# Adenylate cyclase and a nanobody: a review of substitutions at a mixed strand-and-helix site

The target was adenylate cyclase, the enzyme that makes cyclic AMP from ATP; the chain shown may be one domain of it.

Target sequence: MLENANAVPVFAATYKGSVPLDTGRPQADIQSDFFRSQEAAELHLRLLAIEQGFNLVVQRRYESRQQKDGKYIHKVWGATGQAGQRLD

The binder was a nanobody, numbered here straight along its chain and not by an antibody scheme.

Starting binder sequence: QVQLVESGGGLVQAGGSLRLSCAASGRTAGILVVGWFRQAQGKEREFVATIGMRVIIIYYTNSVKGRFTISRDDATNTVYLQMNSLKPEDTAIYYCAATERRLTAFDQTPEEFAYWGQGTQVTVSS

Modelled complex:
Amino acid sequence: MLENANAVPVFAATYKGSVPLDTGRPQADIQSDFFRSQEAAELHLRLLAIEQGFNLVVQRRYESRQQKDGKYIHKVWGATGQAGQRLD
Amino acid sequence: QVQLVESGGGLVQAGGSLRLSCAASGRTAGILVVGWFRQAQGKEREFVATIGMRVIIIYYTNSVKGRFTISRDDATNTVYLQMNSLKPEDTAIYYCAATERRLTAFDQTPEEFAYWGQGTQVTVSS
């Protein structure tokens, strides 16, 4: 497990303050796989950002789906966001 | 041994929309990135949008952000480019391209892509 992933700040799309995104440098739109928890989906976003060389995620949103396993239904979560670089 | 076939090009008025499709066939399992490039008359081929095939990581060139959307349909092995709010400056031959290389933000160049479609013309009238 990469300890650096936990250090990547994530700002929700609902965050009302200033985000420290450097808009002069490249950005990527990223989407996690679906997991049993929101926390796992967000961690996956952090890993995707790190893999691409980014250190910040903004505009994070959650998406839920129902997943059927025979007779049972459980909720799974994905996350989306924009990966980029923090302002210096 | 990867074949890419584009469709959906045509003539459209400024402000209009088009949807390009890129169907991939052959040995596609190793493809990591698929994308769209375009070449206007007298200019070099330029990056437009790319999407990761194992995980969804999407890049756009700045001039199309907010107007173009790249997406994929894994069931049909097809990548789409939805082009909205088209401008005459978007007039070009649009090419689908694919690569087995891992790319970053700085590697969205034609030299990194090994497989190319034949291209489809998009013409945006004034």

The site poses a mixed chemical problem. On the target, a strand running from Ala28 to Gln31 offers backbone groups that want hydrogen-bonding partners. Beside it, a helix presents greasy Leu48 next to charged Glu51 and polar Gln52, and nearby loops add Arg25, Pro26, Gln27 and Phe54. A binder must satisfy the polar groups while covering small, scattered greasy patches.

In the starting model, the binder's CDR2 did most of this work. Ile56 and Ile58 paired backbone to backbone with the target's Gln31 and Asp29. Between them, Ile57 sat against Ile30 and Gln52. Val55 covered Leu48, and Tyr59 lay across Gln27, Ala28 and Phe54 while hydrogen-bonding to Gln52. From CDR3, Ala105 and Phe106 rested on Pro26, and the backbone of Leu103 hydrogen-bonded to Gln52.

Both the structures and the binding outcomes below are computed predictions, and only experiments could confirm them.

## 1. Alanine 29 to phenylalanine, glycine 52 to serine, alanine 105 to proline

The first candidate carried one substitution in each CDR: position 29 in CDR1, 52 in CDR2 and 105 in CDR3. It scored above the starting design and became the parent. Only position 105 met the target in the model. There, alanine had touched Pro26 alone, while proline reached both Pro26 and Phe54. A plausible reason is that proline's larger nonpolar surface suited this greasy patch. Positions 29 and 52 made no steady contact before or after, and since the three changes came together, none can be credited separately.

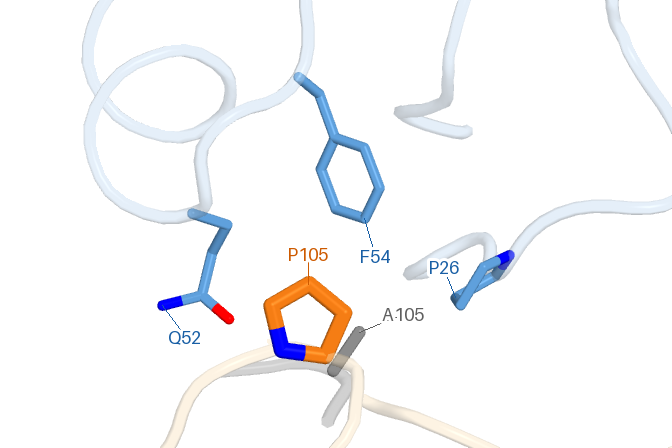
Close-up of alanine 105 to proline, with the old side chain in gray, the new one in orange and the target's Pro26, Gln52 and Phe54 in blue. In every panel, a dashed line is a polar contact in that particular model; the discussion ignores those that don't recur across predictions.

## 2. Isoleucine 57 to leucine, leucine 103 to phenylalanine, phenylalanine 106 to leucine

This candidate exchanged one greasy side chain for another at three places, one in CDR2 and two in CDR3. By the model, it was far less likely to bind than the parent, which was kept. In the parent, Ile57 lay against the target's Ile30 and Gln52, Leu103 only grazed Gln52, and Phe106 covered Pro26. The model could not place the new candidate with any confidence, so no replacement contacts can be read. Greasiness was preserved throughout, which suggests that side-chain shape mattered at one or more of these positions; the trial cannot say which.

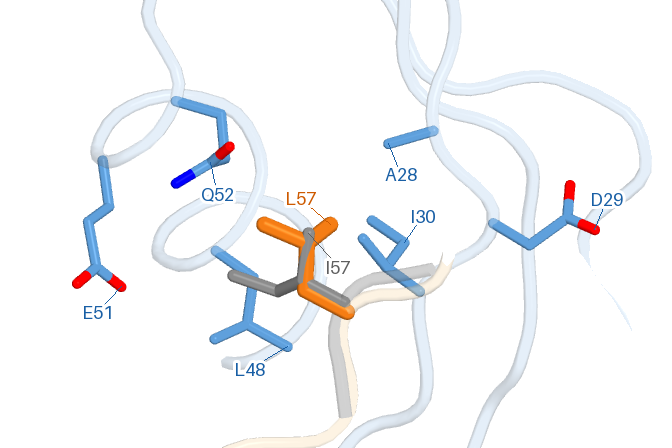
Close-up of isoleucine 57 to leucine, laid onto the earlier design's pose, with the target's Ala28, Asp29, Ile30, Leu48, Glu51 and Gln52.

## 3. Aspartate 107 to glutamate, glutamate 112 to asparagine

Both substitutions fell in the later part of CDR3. The first kept a negative charge on a longer side chain; the second removed one. The candidate outperformed the parent in silico and replaced it. Neither position had a steady contact with the target, before or after, so the interface does not explain the gain. An indirect effect on the loop is possible, but nothing in the contacts shows it, and the two changes were not separated.

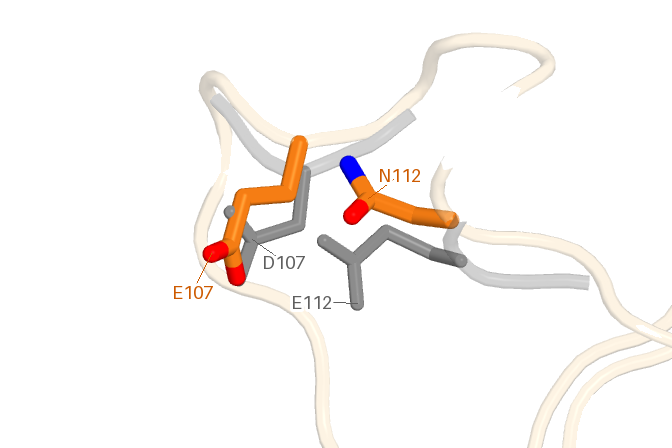
Close-up of aspartate 107 to glutamate and glutamate 112 to asparagine, with no target residue close enough to be drawn.

## 4. Isoleucine 56 to valine, tyrosine 59 to serine, proline 105 to isoleucine

Two of these substitutions were in CDR2 and one was in CDR3. The candidate scored far below the parent, which stayed in place. Valine 56 kept both the backbone pairing and the side-chain contact with the target's Gln31. Isoleucine 105 still covered Pro26 and Phe54, and its backbone gained a hydrogen bond to Gln52. Neighboring CDR3 residues picked up contacts too: Thr104 with Gln52, and Phe106 with Gly53 and Phe54. The visible loss was at position 59, where tyrosine had spanned Gln27, Ala28 and Phe54 and hydrogen-bonded to Gln52, while serine merely brushed Gln27. Losing that large aromatic side chain may account for much of the drop, though the other two changes cannot be cleared.

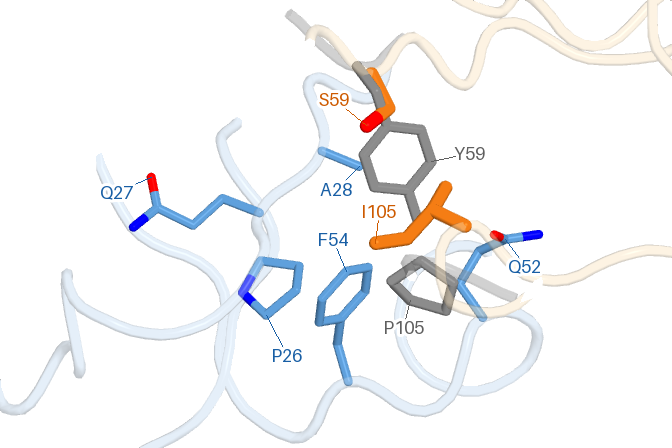
Close-up of proline 105 to isoleucine and tyrosine 59 to serine, with the target's Pro26, Gln27, Ala28, Gln52 and Phe54.

## 5. Isoleucine 57 to phenylalanine

This was a single substitution in the middle of CDR2, where isoleucine sat against the target's Ile30 and Gln52. The candidate was far less likely to bind, by the model, and the parent was retained. With phenylalanine, no trustworthy placement emerged. The ring is bulkier than isoleucine's branched chain, so a likely reading is that the space beside Ile30 and Gln52 could not take it.

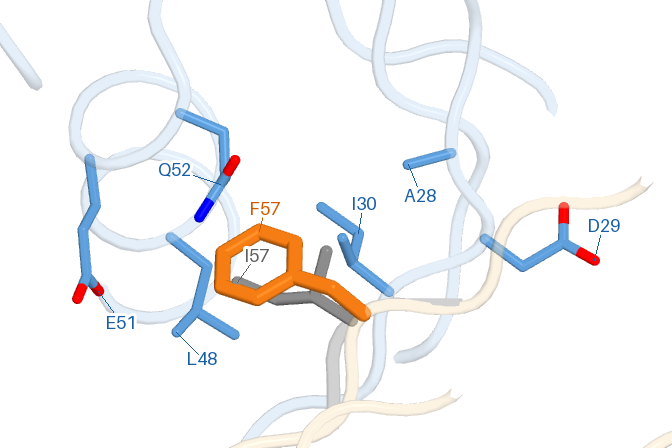
Close-up of isoleucine 57 to phenylalanine, with the target's Ala28, Asp29, Ile30, Leu48, Glu51 and Gln52.

## 6. Isoleucine 56 to serine

One position earlier in CDR2, a greasy side chain gave way to a small polar one. The candidate underperformed the parent by a wide margin in silico, and the parent stood. The listed contacts barely registered the change: serine kept the backbone pairing with the target's Gln31 and still touched that residue. The loss probably reflects the missing greasy bulk, which a list of contacts does not capture.

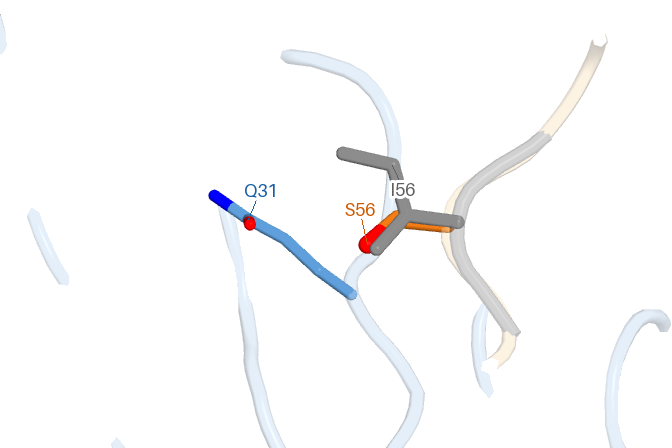
Close-up of isoleucine 56 to serine, with the target's Gln31.

## 7. Tyrosine 59 to arginine

Here the aromatic residue at the end of the CDR2 contact stretch became a long, positively charged one. The candidate scored far below the parent, which was kept. Tyrosine had rested on the target's Gln27, Ala28 and Phe54 and hydrogen-bonded to Gln52; with arginine, the model found no reliable arrangement. Arginine has length and can hydrogen-bond, but it lacks an aromatic ring and brings a charge, a poor match for Ala28 and Phe54.

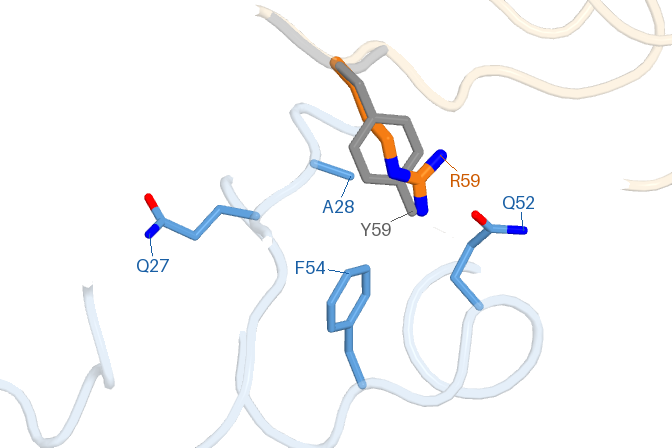
Close-up of tyrosine 59 to arginine, laid onto the earlier design's pose, with the target's Gln27, Ala28, Gln52 and Phe54.

## 8. Arginine 54 to lysine, asparagine 112 to lysine

The first substitution, in CDR2, swapped one positive charge for another; the second, in CDR3, added one. The candidate scored level with the parent, so the parent was not replaced. Neither position had a steady contact with the target in either version, which fits the flat result.

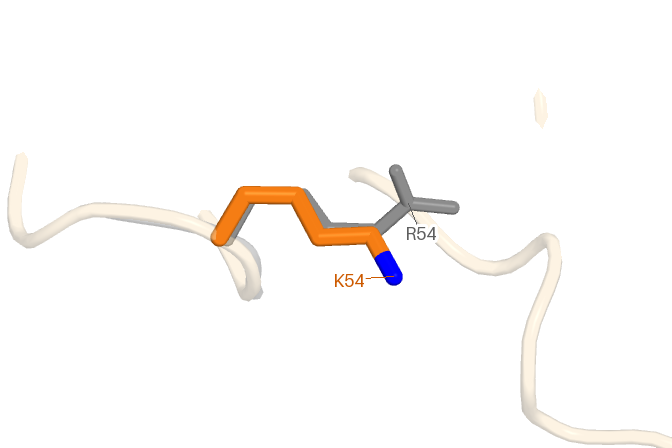
Close-up of arginine 54 to lysine, with no target residue close enough to be drawn.

## 9. Valine 55 to glutamate, tyrosine 59 to phenylalanine

Both substitutions were in CDR2. One put a negative charge where valine had covered the target's Leu48; the other kept the ring at position 59 but removed its hydroxyl. This candidate, too, was far less likely to bind by the model, and the parent remained. No dependable pose was found. Glutamate's charge is a poor partner for greasy Leu48, and phenylalanine cannot make tyrosine's hydroxyl hydrogen bonds. Either could have contributed, and the trial does not divide the blame.

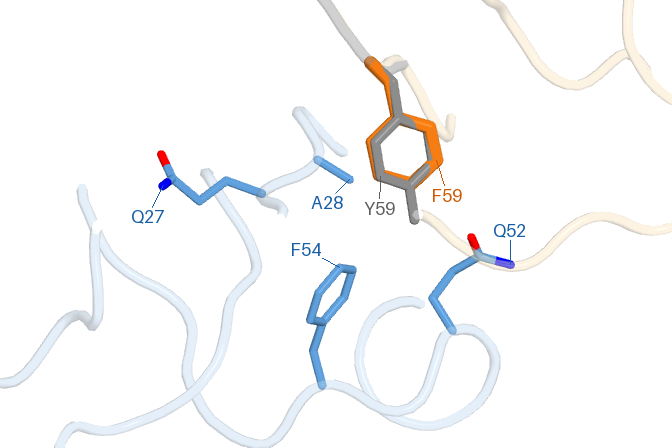
Close-up of tyrosine 59 to phenylalanine, laid onto the earlier design's pose, with the target's Gln27, Ala28, Gln52 and Phe54.

## 10. Isoleucine 58 to leucine

This CDR2 substitution moved the branch point of a greasy side chain without changing its size. The candidate performed on a par with the parent, which was left unchanged. The backbone pairing with the target's Asp29 survived, and leucine's side chain added contact with the same residue. A greasy chain has little to offer a charged aspartate, which may be why the extra contact brought no predicted gain.

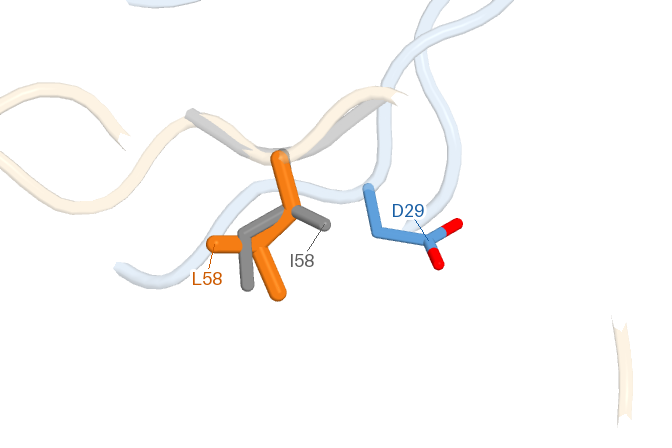
Close-up of isoleucine 58 to leucine, with the target's Asp29.

## 11. Isoleucine 56 to leucine

The same exchange was made at position 56, which faced the target's Gln31. The candidate scored far below the parent, and the parent was retained. Leucine kept both the backbone pairing and the side-chain contact with Gln31, so the contacts do not explain the fall. Because the two side chains match in size and greasiness, their different shape is the likeliest cause.

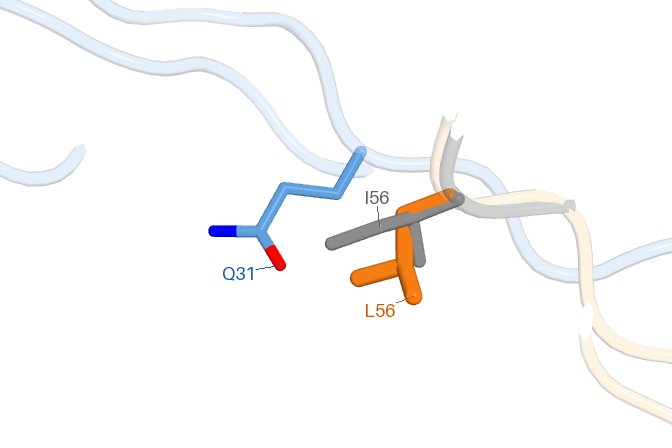
Close-up of isoleucine 56 to leucine, with the target's Gln31.

## 12. Phenylalanine 106 to tyrosine

In CDR3, this substitution added a hydroxyl to the ring resting on the target's Pro26. The candidate outperformed the parent in silico and became the new parent. Contact with Pro26 persisted, and no new partner appeared for the hydroxyl. Tyrosine may have helped by keeping the aromatic surface while adding some polarity, but the contacts do not settle it.

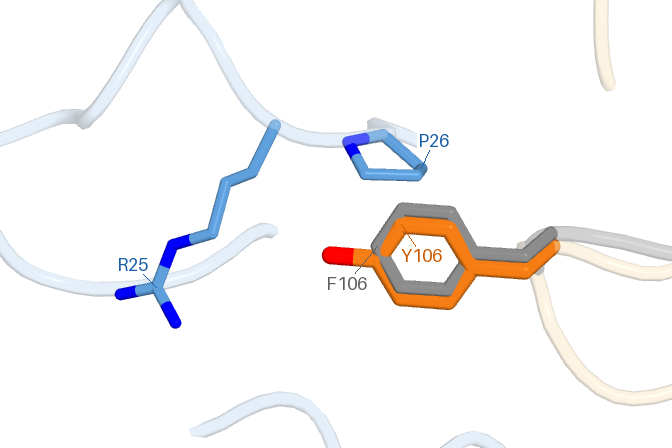
Close-up of phenylalanine 106 to tyrosine, with the target's Arg25 and Pro26.

## 13. Isoleucine 58 to threonine, proline 105 to glycine, tyrosine 106 to glycine

One CDR2 side chain became more polar, and two neighboring CDR3 side chains were stripped away. The candidate scored far below the parent, which held its place. In the parent, Ile58 paired through its backbone with the target's Asp29, Pro105 covered Pro26, Gln52 and Phe54, and Tyr106 lay on Pro26. None of this could be confidently modelled afterward. Glycine has no side chain with which to cover Pro26 or Phe54, a probable contributor, though the share due to threonine is unknown.

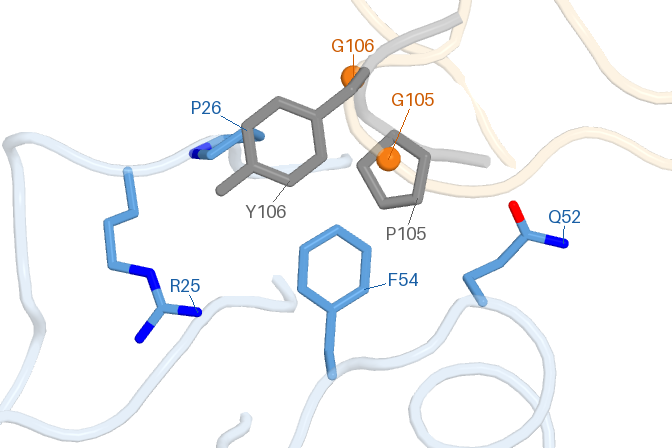
Close-up of proline 105 to glycine and tyrosine 106 to glycine, with the target's Arg25, Pro26, Gln52 and Phe54.

## 14. Isoleucine 57 to threonine

Threonine is branched like isoleucine but smaller and more polar. At this position the candidate was far less likely to bind, by the model, and the parent was kept. Threonine still touched the target's Ile30 and Gln52, yet the binder's predicted pose shifted. Reduced greasy contact with Ile30 is a reasonable explanation.

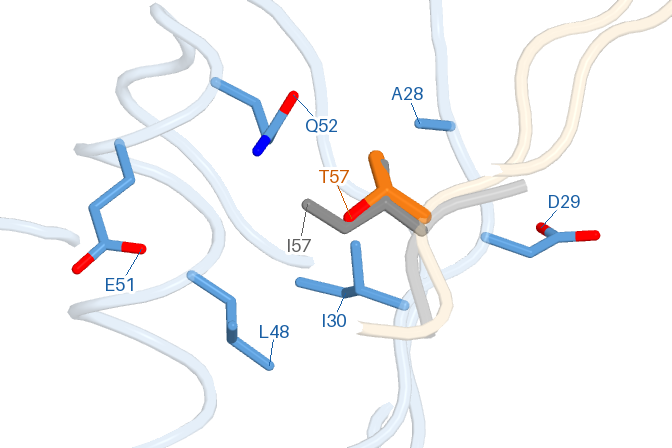
Close-up of isoleucine 57 to threonine, with the target's Ala28, Asp29, Ile30, Leu48, Glu51 and Gln52.

## 15. Isoleucine 56 to leucine, isoleucine 58 to valine, leucine 103 to valine

Two CDR2 substitutions were joined by one in CDR3. The candidate underperformed the parent heavily in silico, so the parent stayed. All the listed contacts persisted: backbone pairing with the target's Gln31 and Asp29, side-chain contact with Gln31, and a faint touch on Gln52 from position 103. Leucine 56 had already brought a large loss by itself, which could account for this result; the effects of the two valines remain hidden.

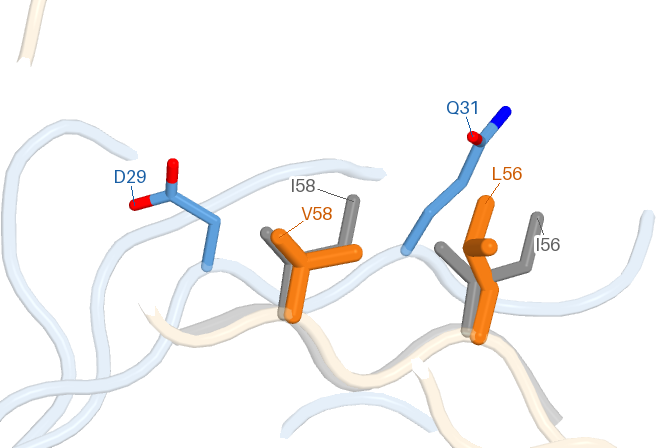
Close-up of isoleucine 56 to leucine and isoleucine 58 to valine, with the target's Asp29 and Gln31.

## 16. Isoleucine 58 to serine, leucine 103 to isoleucine, tyrosine 106 to histidine

This candidate placed a small polar residue in CDR2 and altered two CDR3 side chains. It scored far below the parent, which was retained. The parent's backbone pairing with the target's Asp29, light touch on Gln52 and cover over Pro26 all lost their confident placement. Serine's loss of greasy bulk may have mattered, but the three changes cannot be disentangled.

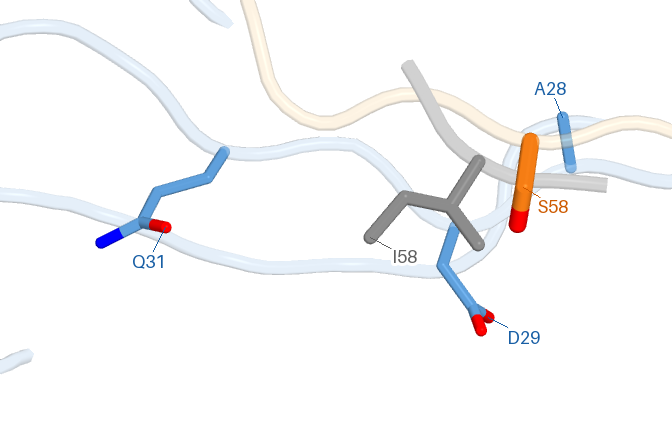
Close-up of isoleucine 58 to serine, with the target's Ala28, Asp29 and Gln31.

## The best design and what this target wants

The best design was the parent that emerged from the phenylalanine 106 to tyrosine substitution, and it scored far above the starting design.

Final binder sequence: QVQLVESGGGLVQAGGSLRLSCAASGRTFGILVVGWFRQAQGKEREFVATISMRVIIIYYTNSVKGRFTISRDDATNTVYLQMNSLKPEDTAIYYCAATERRLTPYEQTPENFAYWGQGTQVTVSS

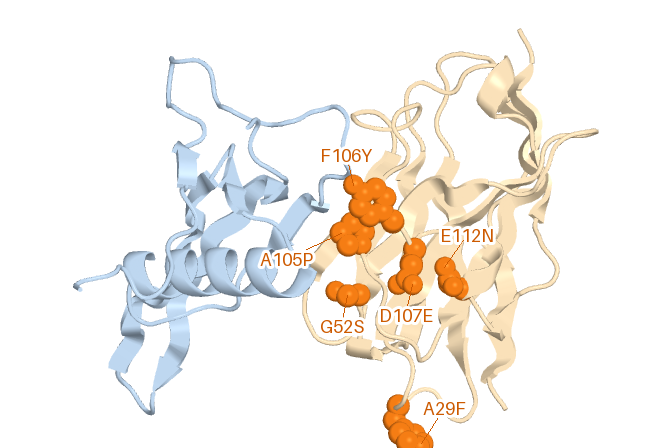
The whole final complex, with the target in pale blue, the binder in pale orange and the side chains that differ from the start as orange spheres.

The predictions favored a CDR2 that paired its backbone with the target's strand and kept isoleucine at 56 and 57. Serine and leucine each failed alone at 56, as did phenylalanine and threonine at 57, so neither greasiness nor retained contact was enough. Position 58 was more forgiving: leucine matched isoleucine, while the polar replacements failed only in company with other changes.

Tyrosine was favored at 59, where it combined an aromatic surface for Ala28 and Phe54 with a hydrogen bond to Gln52. Arginine failed there alone; serine and phenylalanine failed only in combinations. At 55, a small greasy residue suited Leu48, and a negative charge looks unwise, though it was never tested alone.

In CDR3, the predictions favored proline at 105 and tyrosine at 106 to cover Pro26 and its surroundings. Only the tyrosine was isolated as a gain. Glycine at both positions is best avoided, with the caution that a third change accompanied it. Leucine 103 remains unresolved, since every replacement came with others. The final model also showed a salt bridge from the binder's Arg102 to the target's Glu51; no trial altered Arg102, but keeping its positive charge would be prudent. Finally, the gain from the changes at 107 and 112 is a reminder that positions without target contact can still move a prediction, for reasons the interface does not reveal.